A tryptophan in a surface loop is the most distinctive residue of this site on the low molecular weight protein-tyrosine-phosphatase from Vibrio taketomensis. The binder is a helical miniprotein of 71 residues. All structures are computer models, and the effects on binding are predicted from them rather than measured.

Target sequence: MVESILIVCTANICRSPLAQVILADLLPNKQVLSAGVLVEDLALNKQGAANYCVSLAKRNGFDLSQHQAKPISKELIENADLILVMNHEQLEVVSKLASGARAKTLLFGQWIGQGDIFDPYGQDMLSFERCYKTLKKAAHSWQRRLA

Starting binder sequence: MKSKLDKAIDAMEEFIEHPGDDEFAYEQINLLSSVLEENGFDESFKDYVREKAKEDPQMAYNFLKLLREII

Structure prediction before any mutation:
């Protein structure tokens, strides 16, 4: 039974915080956390969500203003029943961090015909909006399988 | 009538109880590949799981049980 879900992206300031709040809203009886594979490498620990992501979340009824970027860790991986990554590079990183991680790691976009979910960071608001719609579609596909 | 996924789970369970049967491992790899392909997993996932099924059959079993919960 999947009770705990860890959503992973690179920096934990765009894709995974958005995916986290969307999926947590769709699955209120599950624990949904997020983390980034390069948070420590990029010195982003406790960094807030990207400005476009905060604005986009607010427009859609979510609050990311208190988000703090969290580095991925063996503890987070071990405590999760399911790990959802945005792309194959993140899949490889997670797989190497803890024994057994690969067996519970899938792509967030697995069920919507899009394997990898593109990073909108550094691009315009339209790119962030497209990313949000993709994350929402993916989150709904997971709700149908986990609810 | 059992699904391919249920057959793959049963086969992995039996293999874990009787390790070292090369013929059994080949049959399992074929079932595993078929299950992954039917569910839209790409070649990267199929290659990884096939490799790990031989090396760590418990890992492949755990993955299949998780897959049963979500498909």
């Amino acid at each position: 039974m999947v009770e705990s879900i860890l959503i992973v992206c690179t920096a934990n300031i765009c894709r995974s915080p958005l995916a986290q709040v969307i999926l947590a809203d769709l699955l209120p009886n599950k624990q949904v956390l997020s983390a980034g594979v390069l948070v420590e490498d990029l010195a982003l620990n406790k960094q807030g969500a990207a400005n476009y992501c905060v604005s986009l979340a607010k427009r859609n009824g979510f609050d990311l203003s208190q988000h703090q970027a969290k580095p991925i860790s063996k503890e987070l991986i071990e405590n999760a029943d399911l790990i959802l990554v945005m792309n194959h590079e993140q899949l490889e990183v997670v797989s190497k961090l803890a024994s057994g991680a690969r067996a519970k790691t899938l792509l967030f976009g697995q069920w919507i015909g899009q394997g990898d979910i593109f990073d909108p960071y550094g691009q315009d608001m339209l790119s962030f909006e497209r990313c949000y719609k993709t994350l929402k579609k993916a989150a709904h596909s997971w709700q149908r399988r986990l609810a | 009538m059992k699904s391919k996924l249920d057959k793959a789970i049963d086969a992995m369970e039996e293999f874990i109880e009787h390790p070292g049967d090369d013929e059994f491992a080949y049959e399992q790899i074929n079932l595993l590949s078929s299950v992954l392909e039917e569910n839209g997993f790409d070649e990267s996932f199929k290659d990884y799981v096939r490799e790990k099924a031989k090396e760590d059959p418990q890992m492949a079993y755990n993955f299949l049980k998780l897959l049963r919960e979500i498909i």

The tryptophan, target W111, meets binder F41, I70 and I71. Binder F41, F45 and F63 gather around target L106, while binder Y48 lies against target R102 and binder D42 hydrogen bonds to target H88. Each mutant is built on and compared with the template, the best design so far. All mutations are in the binder.

## Mutant 1: F41Y and Y48W

The likely effect of F41Y with Y48W is that binding gets much weaker. In the template, loop residue F41 rests against target L106, Q110 and W111, and Y48 in helix 3 meets target R102. Both mutations enlarge a contacting ring, so crowding is plausible, but the mutant cannot be placed reliably on the target and the cause stays open.

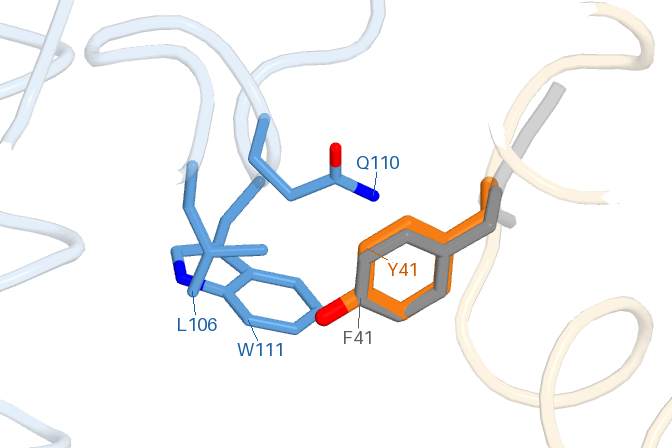
F41Y near target L106, Q110 and W111, with the old side chain in gray, the new one in orange and target residues in blue. Dashes in these pictures mark polar contacts in a single prediction; the description keeps to bonds found in a majority of the models.

## Mutant 2: L67W and E69A

For the L67W/E69A mutant, predicted affinity falls sharply. Both positions are in helix 4, where L67 grazes target W111 and E69 lies along target M1, hydrogen bonding to the backbone of M1 and V2. Alanine cannot make those side-chain bonds, and tryptophan needs far more room than leucine. Either could explain why no dependable complex emerges.

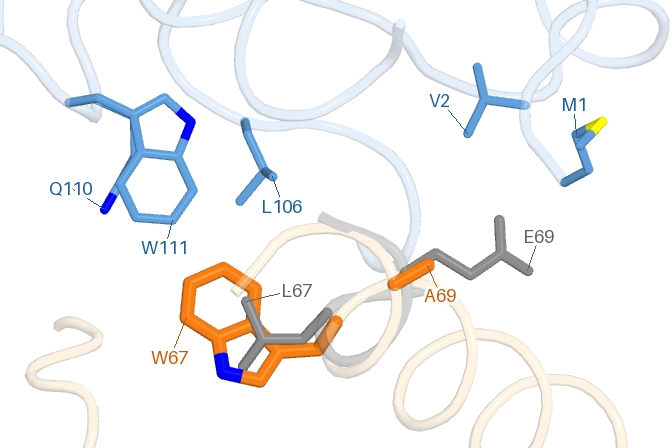
E69A and L67W with target M1, V2, L106, Q110 and W111.

## Mutant 3: L67N and I70P

L67N with I70P is predicted to be a strongly affinity-reducing change. Binder I70 sits against target W111 and W142 and makes a backbone hydrogen bond to R145. Proline may distort this end of helix 4, while asparagine puts a polar group beside target W111. The bound arrangement is too uncertain to check either idea.

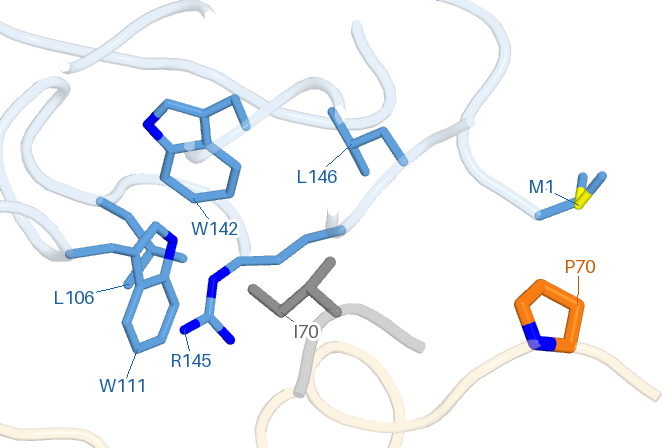
I70P, laid onto the template's pose, with target W111, W142 and R145.

## Mutant 4: E13W and S44E

Predicted binding with E13W and S44E worsens greatly. E13, in helix 1, has no stable contact with the target, and S44, in helix 3, only brushes target H88 and R102. Glutamate might be expected to pair with that arginine, yet no credible pose results. The original contacts do not explain the loss.

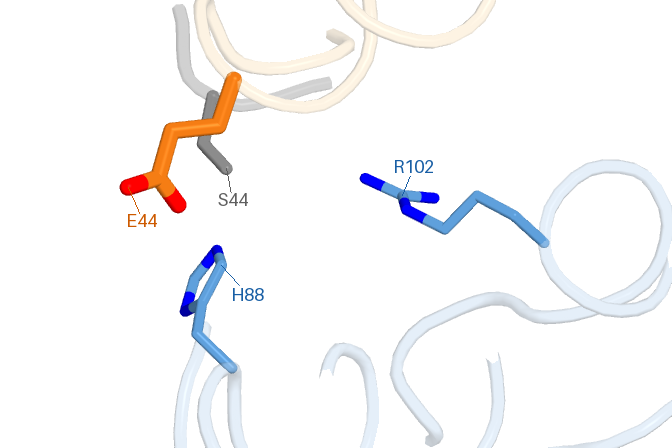
S44E beside target H88 and R102.

## Mutant 5: L67R and I70L

As a variant of the template, L67R/I70L is expected to be a far weaker binder. Arginine brings a charge to the edge of target W111, and leucine moves the branch point of the side chain that fits against target W111 and W142. Either may disturb this nonpolar patch, though the model offers no trustworthy complex.

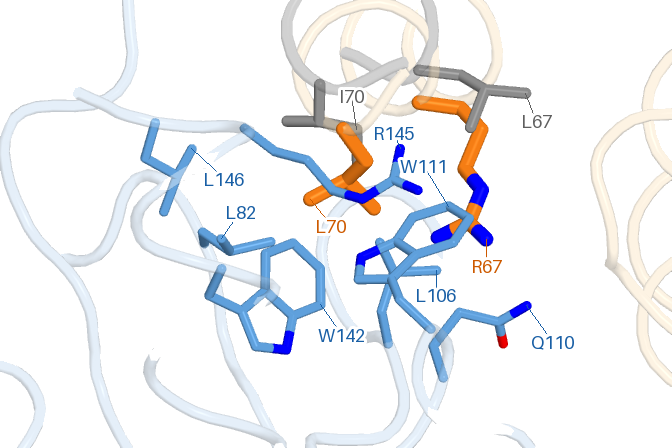
I70L and L67R, laid onto the template's pose, with target L106, W111, W142 and R145.

## Mutant 6: F45V and I70M

The F45V/I70M mutant is predicted to bind much more weakly than the template. F45, in helix 3, covers target L91, L106 and L107, and valine is probably too short to span them. Methionine also puts a longer, more flexible chain against the target tryptophans. With the pose unresolved, the two effects cannot be separated.

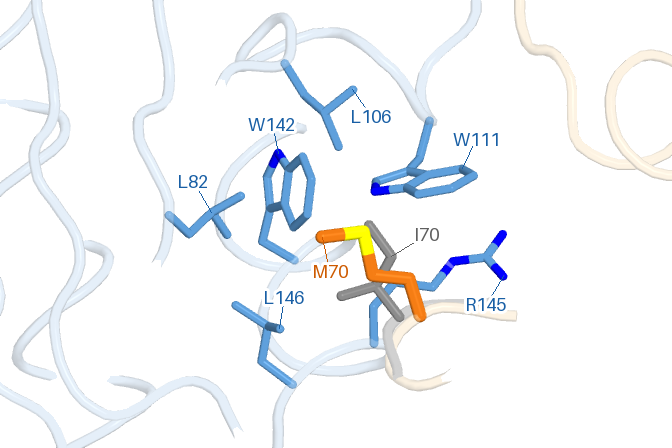
I70M near target W111, W142 and R145.

## Mutant 7: F63R and I71F

The likely effect of F63R with I71F is a large loss of binding. F63, in helix 4, contacts target A103 and L106, and the terminal I71 leans on target W111. The mutations add a positive charge near target R102 and a bulkier group beside W111. No reliable complex forms to show whether either is tolerated.

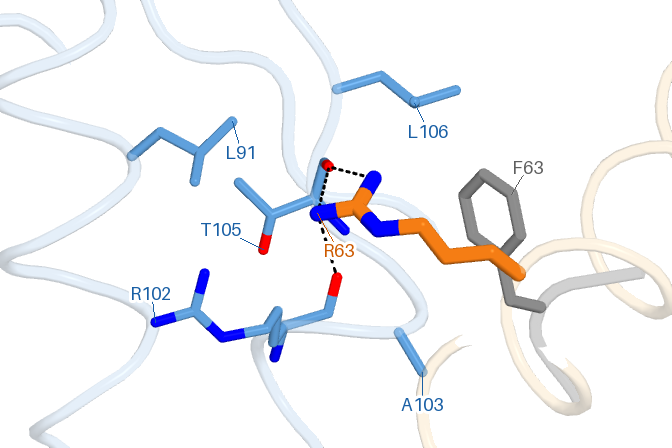
F63R with target R102, A103 and L106.

## Mutant 8: F41M and L66I

For the F41M/L66I mutant, computed affinity falls. Methionine removes the flat ring that meets target L106, Q110 and W111, and isoleucine reshapes the helix 4 side chain lying against target K104. Both remain hydrophobic, which suggests that shape matters here too, although the mutant's placement is uncertain.

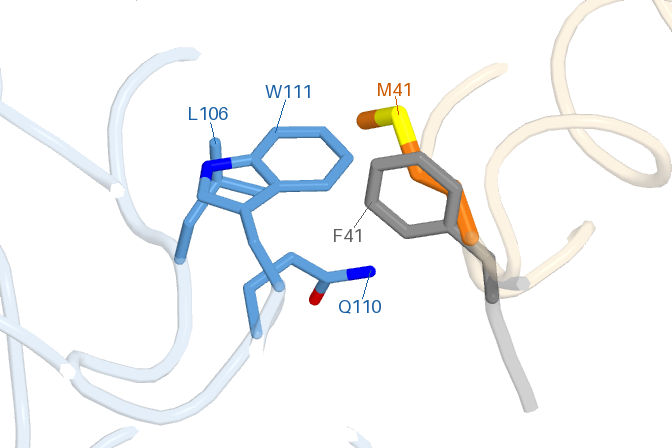
F41M with target L106, Q110 and W111.

## Mutant 9: N39M and L67M

N39M with L67M is modelled as a change that greatly reduces affinity. N39, in helix 2, only skims target Q110 and W111, and L67 is similarly peripheral to W111. The mutant has no well-defined pose, and such light contacts do not account for so large an effect.

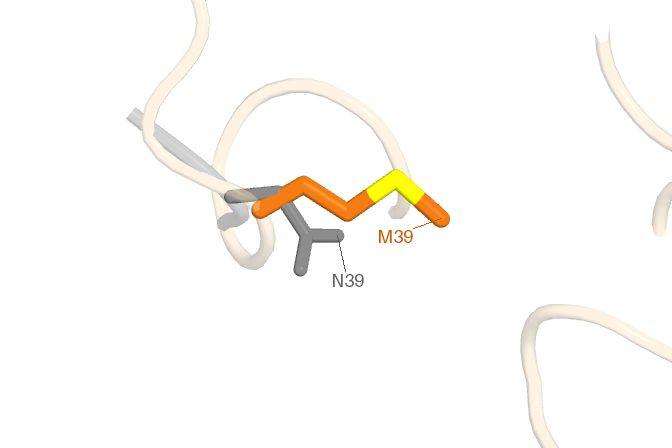
N39M, with no target residue near enough to be drawn.

## Mutant 10: M12L and S44Y

Predicted binding with M12L and S44Y improves. Where serine only brushed target H88 and R102, tyrosine lies against H88, L91, E92 and R102 and hydrogen bonds to E92 and R102. A ring tipped with a hydroxyl suits this mixture of nonpolar and charged surface, although binder M59 loses its contact with target A103.

Position 12, in helix 1, has no lasting target contact before or after. S44Y is thus the likelier source of the gain, though it is not tested alone. Both mutations enter the template.

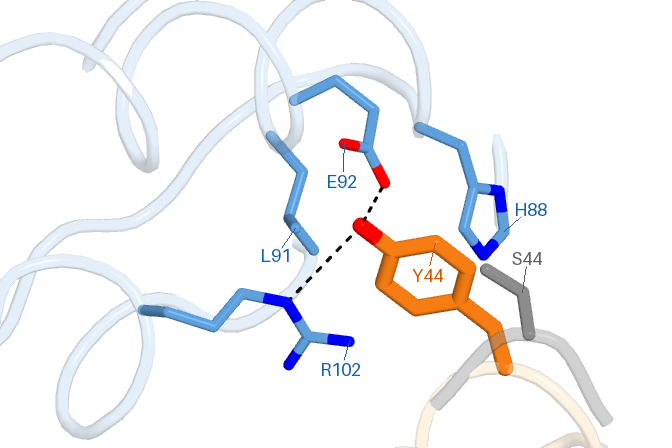
S44Y with target H88, L91, E92 and R102.

## Mutant 11: D42N and L66E

As a variant of the new template, D42N/L66E is predicted to be a much weaker binder. Asparagine removes the charge from the loop residue that hydrogen bonds to target H88. Glutamate puts a charge where L66 rests on target L82 and K104, and burying it may cost more than pairing with the lysine could repay. No convincing pose is available to confirm this.

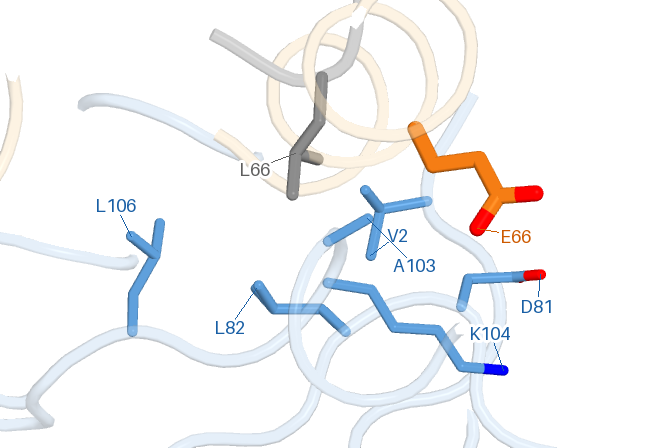
L66E, laid onto the template's pose, with target D81, L82, K104 and L106.

## Mutant 12: N30D and I70V

The N30D/I70V mutant is predicted to be a stronger binder than the template. Valine keeps the contacts with target W111 and W142 and the backbone hydrogen bond to R145, while binder L66 gains a contact with target L106. Because valine retains the β-branch of isoleucine but is smaller, it may let helix 4 settle closer.

Position 30, in helix 2, makes no consistent target contact as either residue, but a contribution cannot be excluded. Both mutations are carried forward.

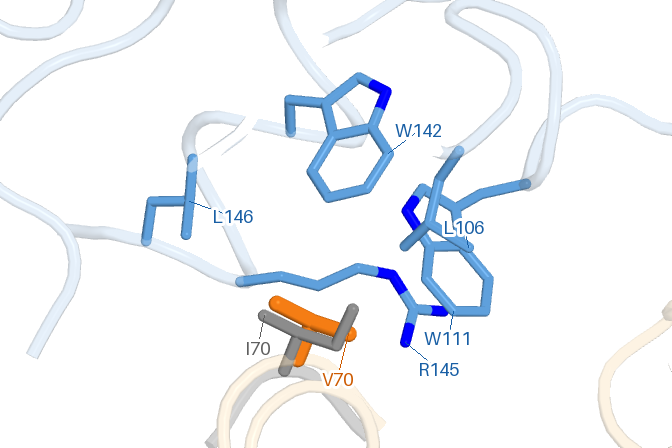
I70V with target W111, W142 and R145.

## Mutant 13: F63V and E69I

The likely effect of F63V with E69I is that binding gets far weaker. Valine still reaches target A103 but no longer L106. Isoleucine loses the hydrogen bonds to the backbone of target M1 and V2, leaving only glancing contacts with them and with R145 and L146. Binder Y44 also stops packing against target L91, E92 and R102, suggesting that the disturbance spreads across the interface.

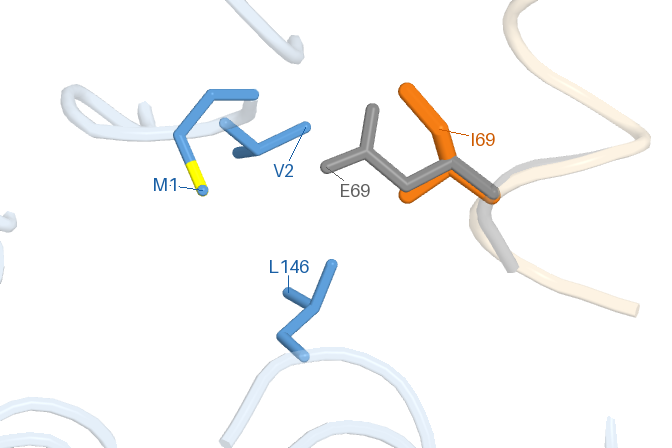
E69I with target M1, V2 and L146.

## Mutant 14: A8L and E69I

For the A8L/E69I mutant, predicted affinity falls relative to the template. Position 8, in helix 1, has no settled target contact either way. I69 again gives up the hydrogen bonds to target M1 and V2, and a contact gained between binder F41 and target L106 does not appear to compensate. The repeated loss suggests that the exposed backbone at the target's N-terminus prefers a polar partner.

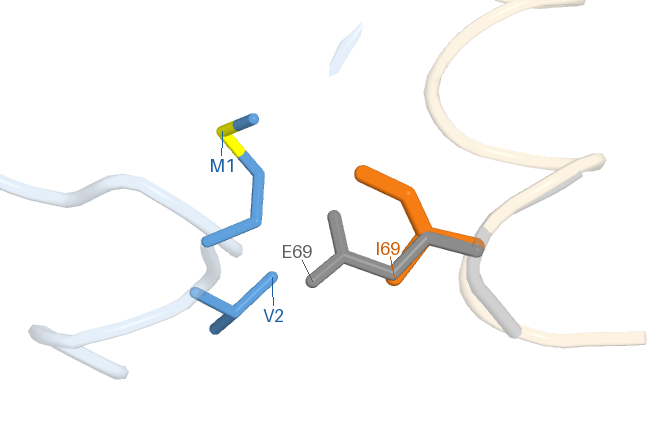
E69I beside target M1 and V2.

## Mutant 15: Y48F and L66F

Y48F with L66F is predicted to be a severely affinity-reducing change. The first mutation removes the hydroxyl from the ring beside target R102. The second puts a rigid ring where leucine fits among target L82, K104 and L106. Crowding there is a reasonable guess, but the mutant cannot be positioned with confidence.

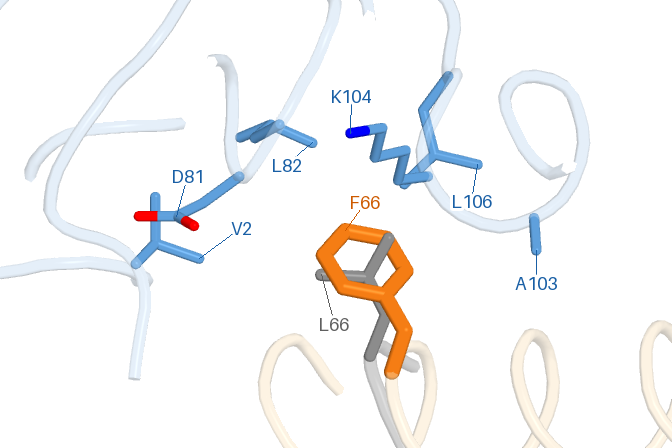
L66F with target L82, K104 and L106.

## Mutant 16: Y48D and F63R

Predicted binding with Y48D and F63R improves. Aspartate replaces the ring's contact with target R102 with a salt bridge, and binder K52 and M59 now also lie against that arginine. R63 keeps the contact with target A103 but loses L106. There are other costs: D48 is near the like charge of target E92, and binder K52 and R63 near that of R102. Binder Y44 stops packing against target L91 and R102, and F45 loses L91.

The salt bridge plausibly outweighs these costs. F63R was also present in mutant 7, so its effect may depend on an acidic neighbour such as D48, though the earlier loss could equally have come from I71F. Both mutations join the template.

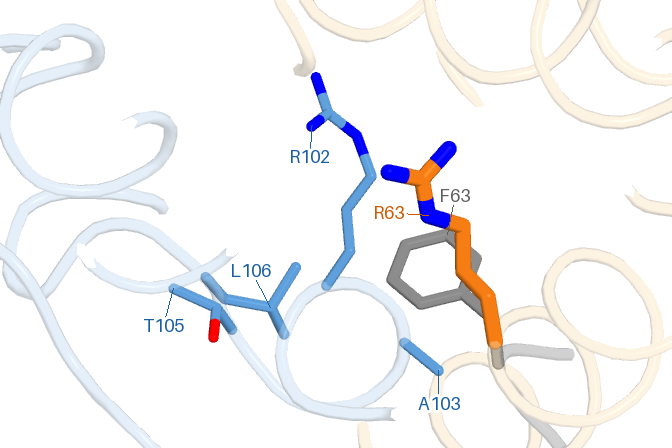
F63R with target R102, A103 and L106.

## Mutant 17: M59F and N62D

As a variant of this template, M59F/N62D is expected to be a weaker binder. In helix 4, phenylalanine meets target R102 and A103 just as methionine does, and position 62 still only grazes A103. Binder Y44 and F45 regain target L91, Y44 hydrogen bonds to target R102, and D48 moves away from target E92. Against this, binder N39 loses a backbone hydrogen bond to target Q110. These mixed shifts do not clearly explain the decline.

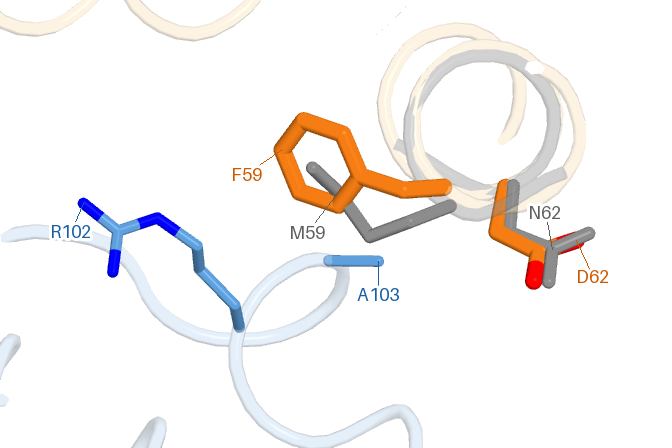
M59F and N62D with target R102 and A103.

## Mutant 18: D42S and N62D

The D42S/N62D mutant is predicted to bind far more weakly than the template. Serine preserves a hydrogen bond to target H88, D62 remains marginal to target A103, and binder R63 now lies against target R102. A neutral hydroxyl may be a poorer partner for histidine than a carboxylate, and the arginines may repel. N62D appears in both this mutant and the previous one, so it may share responsibility.

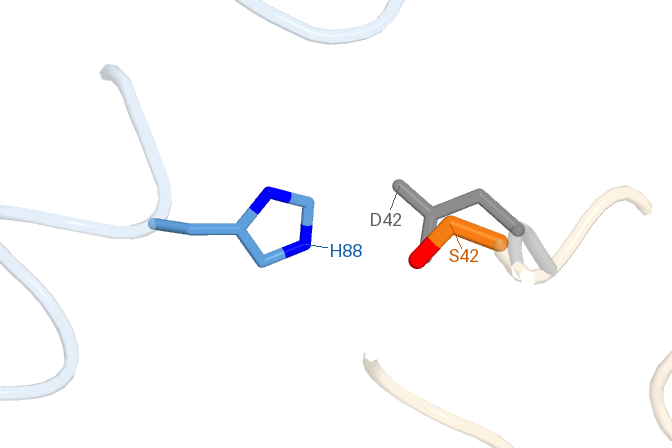
D42S beside target H88.

## What the target asks of a binder

The best design is mutant 16, which carries M12L, N30D, S44Y, Y48D, F63R and I70V and is predicted to bind far better than the starting design, with a confidently modelled interface.

Final binder sequence: MKSKLDKAIDALEEFIEHPGDDEFAYEQIDLLSSVLEENGFDEYFKDDVREKAKEDPQMAYNRLKLLREVI

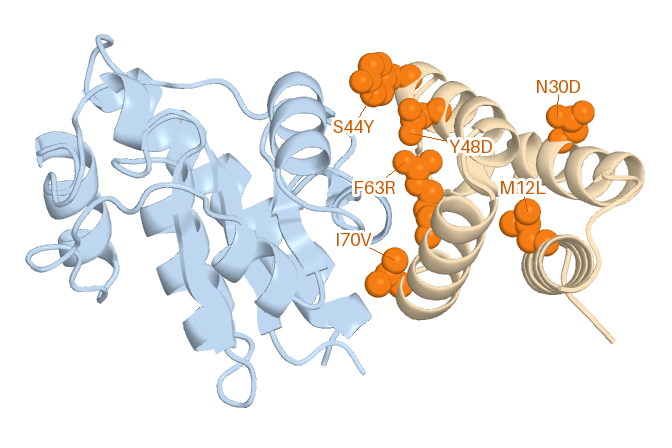
The final complex, with the target in pale blue, the binder in pale orange and side chains that differ from the start as orange spheres.

The predictions favor a closely fitted hydrophobic centre. Binder F41 meets target Q110 and W111, F45 and L67 cover target L106, and L66 rests on target K104. A compact β-branched residue at binder position 70, valine in the best design, suits target W111 and W142. Backbone hydrogen bonds flank this centre, from binder N39 and G40 to target Q110 and from binder V70 and I71 to target R145.

Around the centre, the predictions favor polar partners: aspartate at binder position 42 for target H88, tyrosine at 44 for H88 and E92, aspartate at 48 for R102, and glutamate at 69 beside M1. Binder M59 and R63 lie against target A103, with the arginine favored only in the company of D48.

Because every mutation is paired with another, the warnings are provisional. The predictions disfavor replacing binder F41, L66 or L67, shrinking F45 or F63 to valine, neutralizing D42, making position 69 nonpolar, placing aspartate at 62, and using proline, leucine or methionine at 70.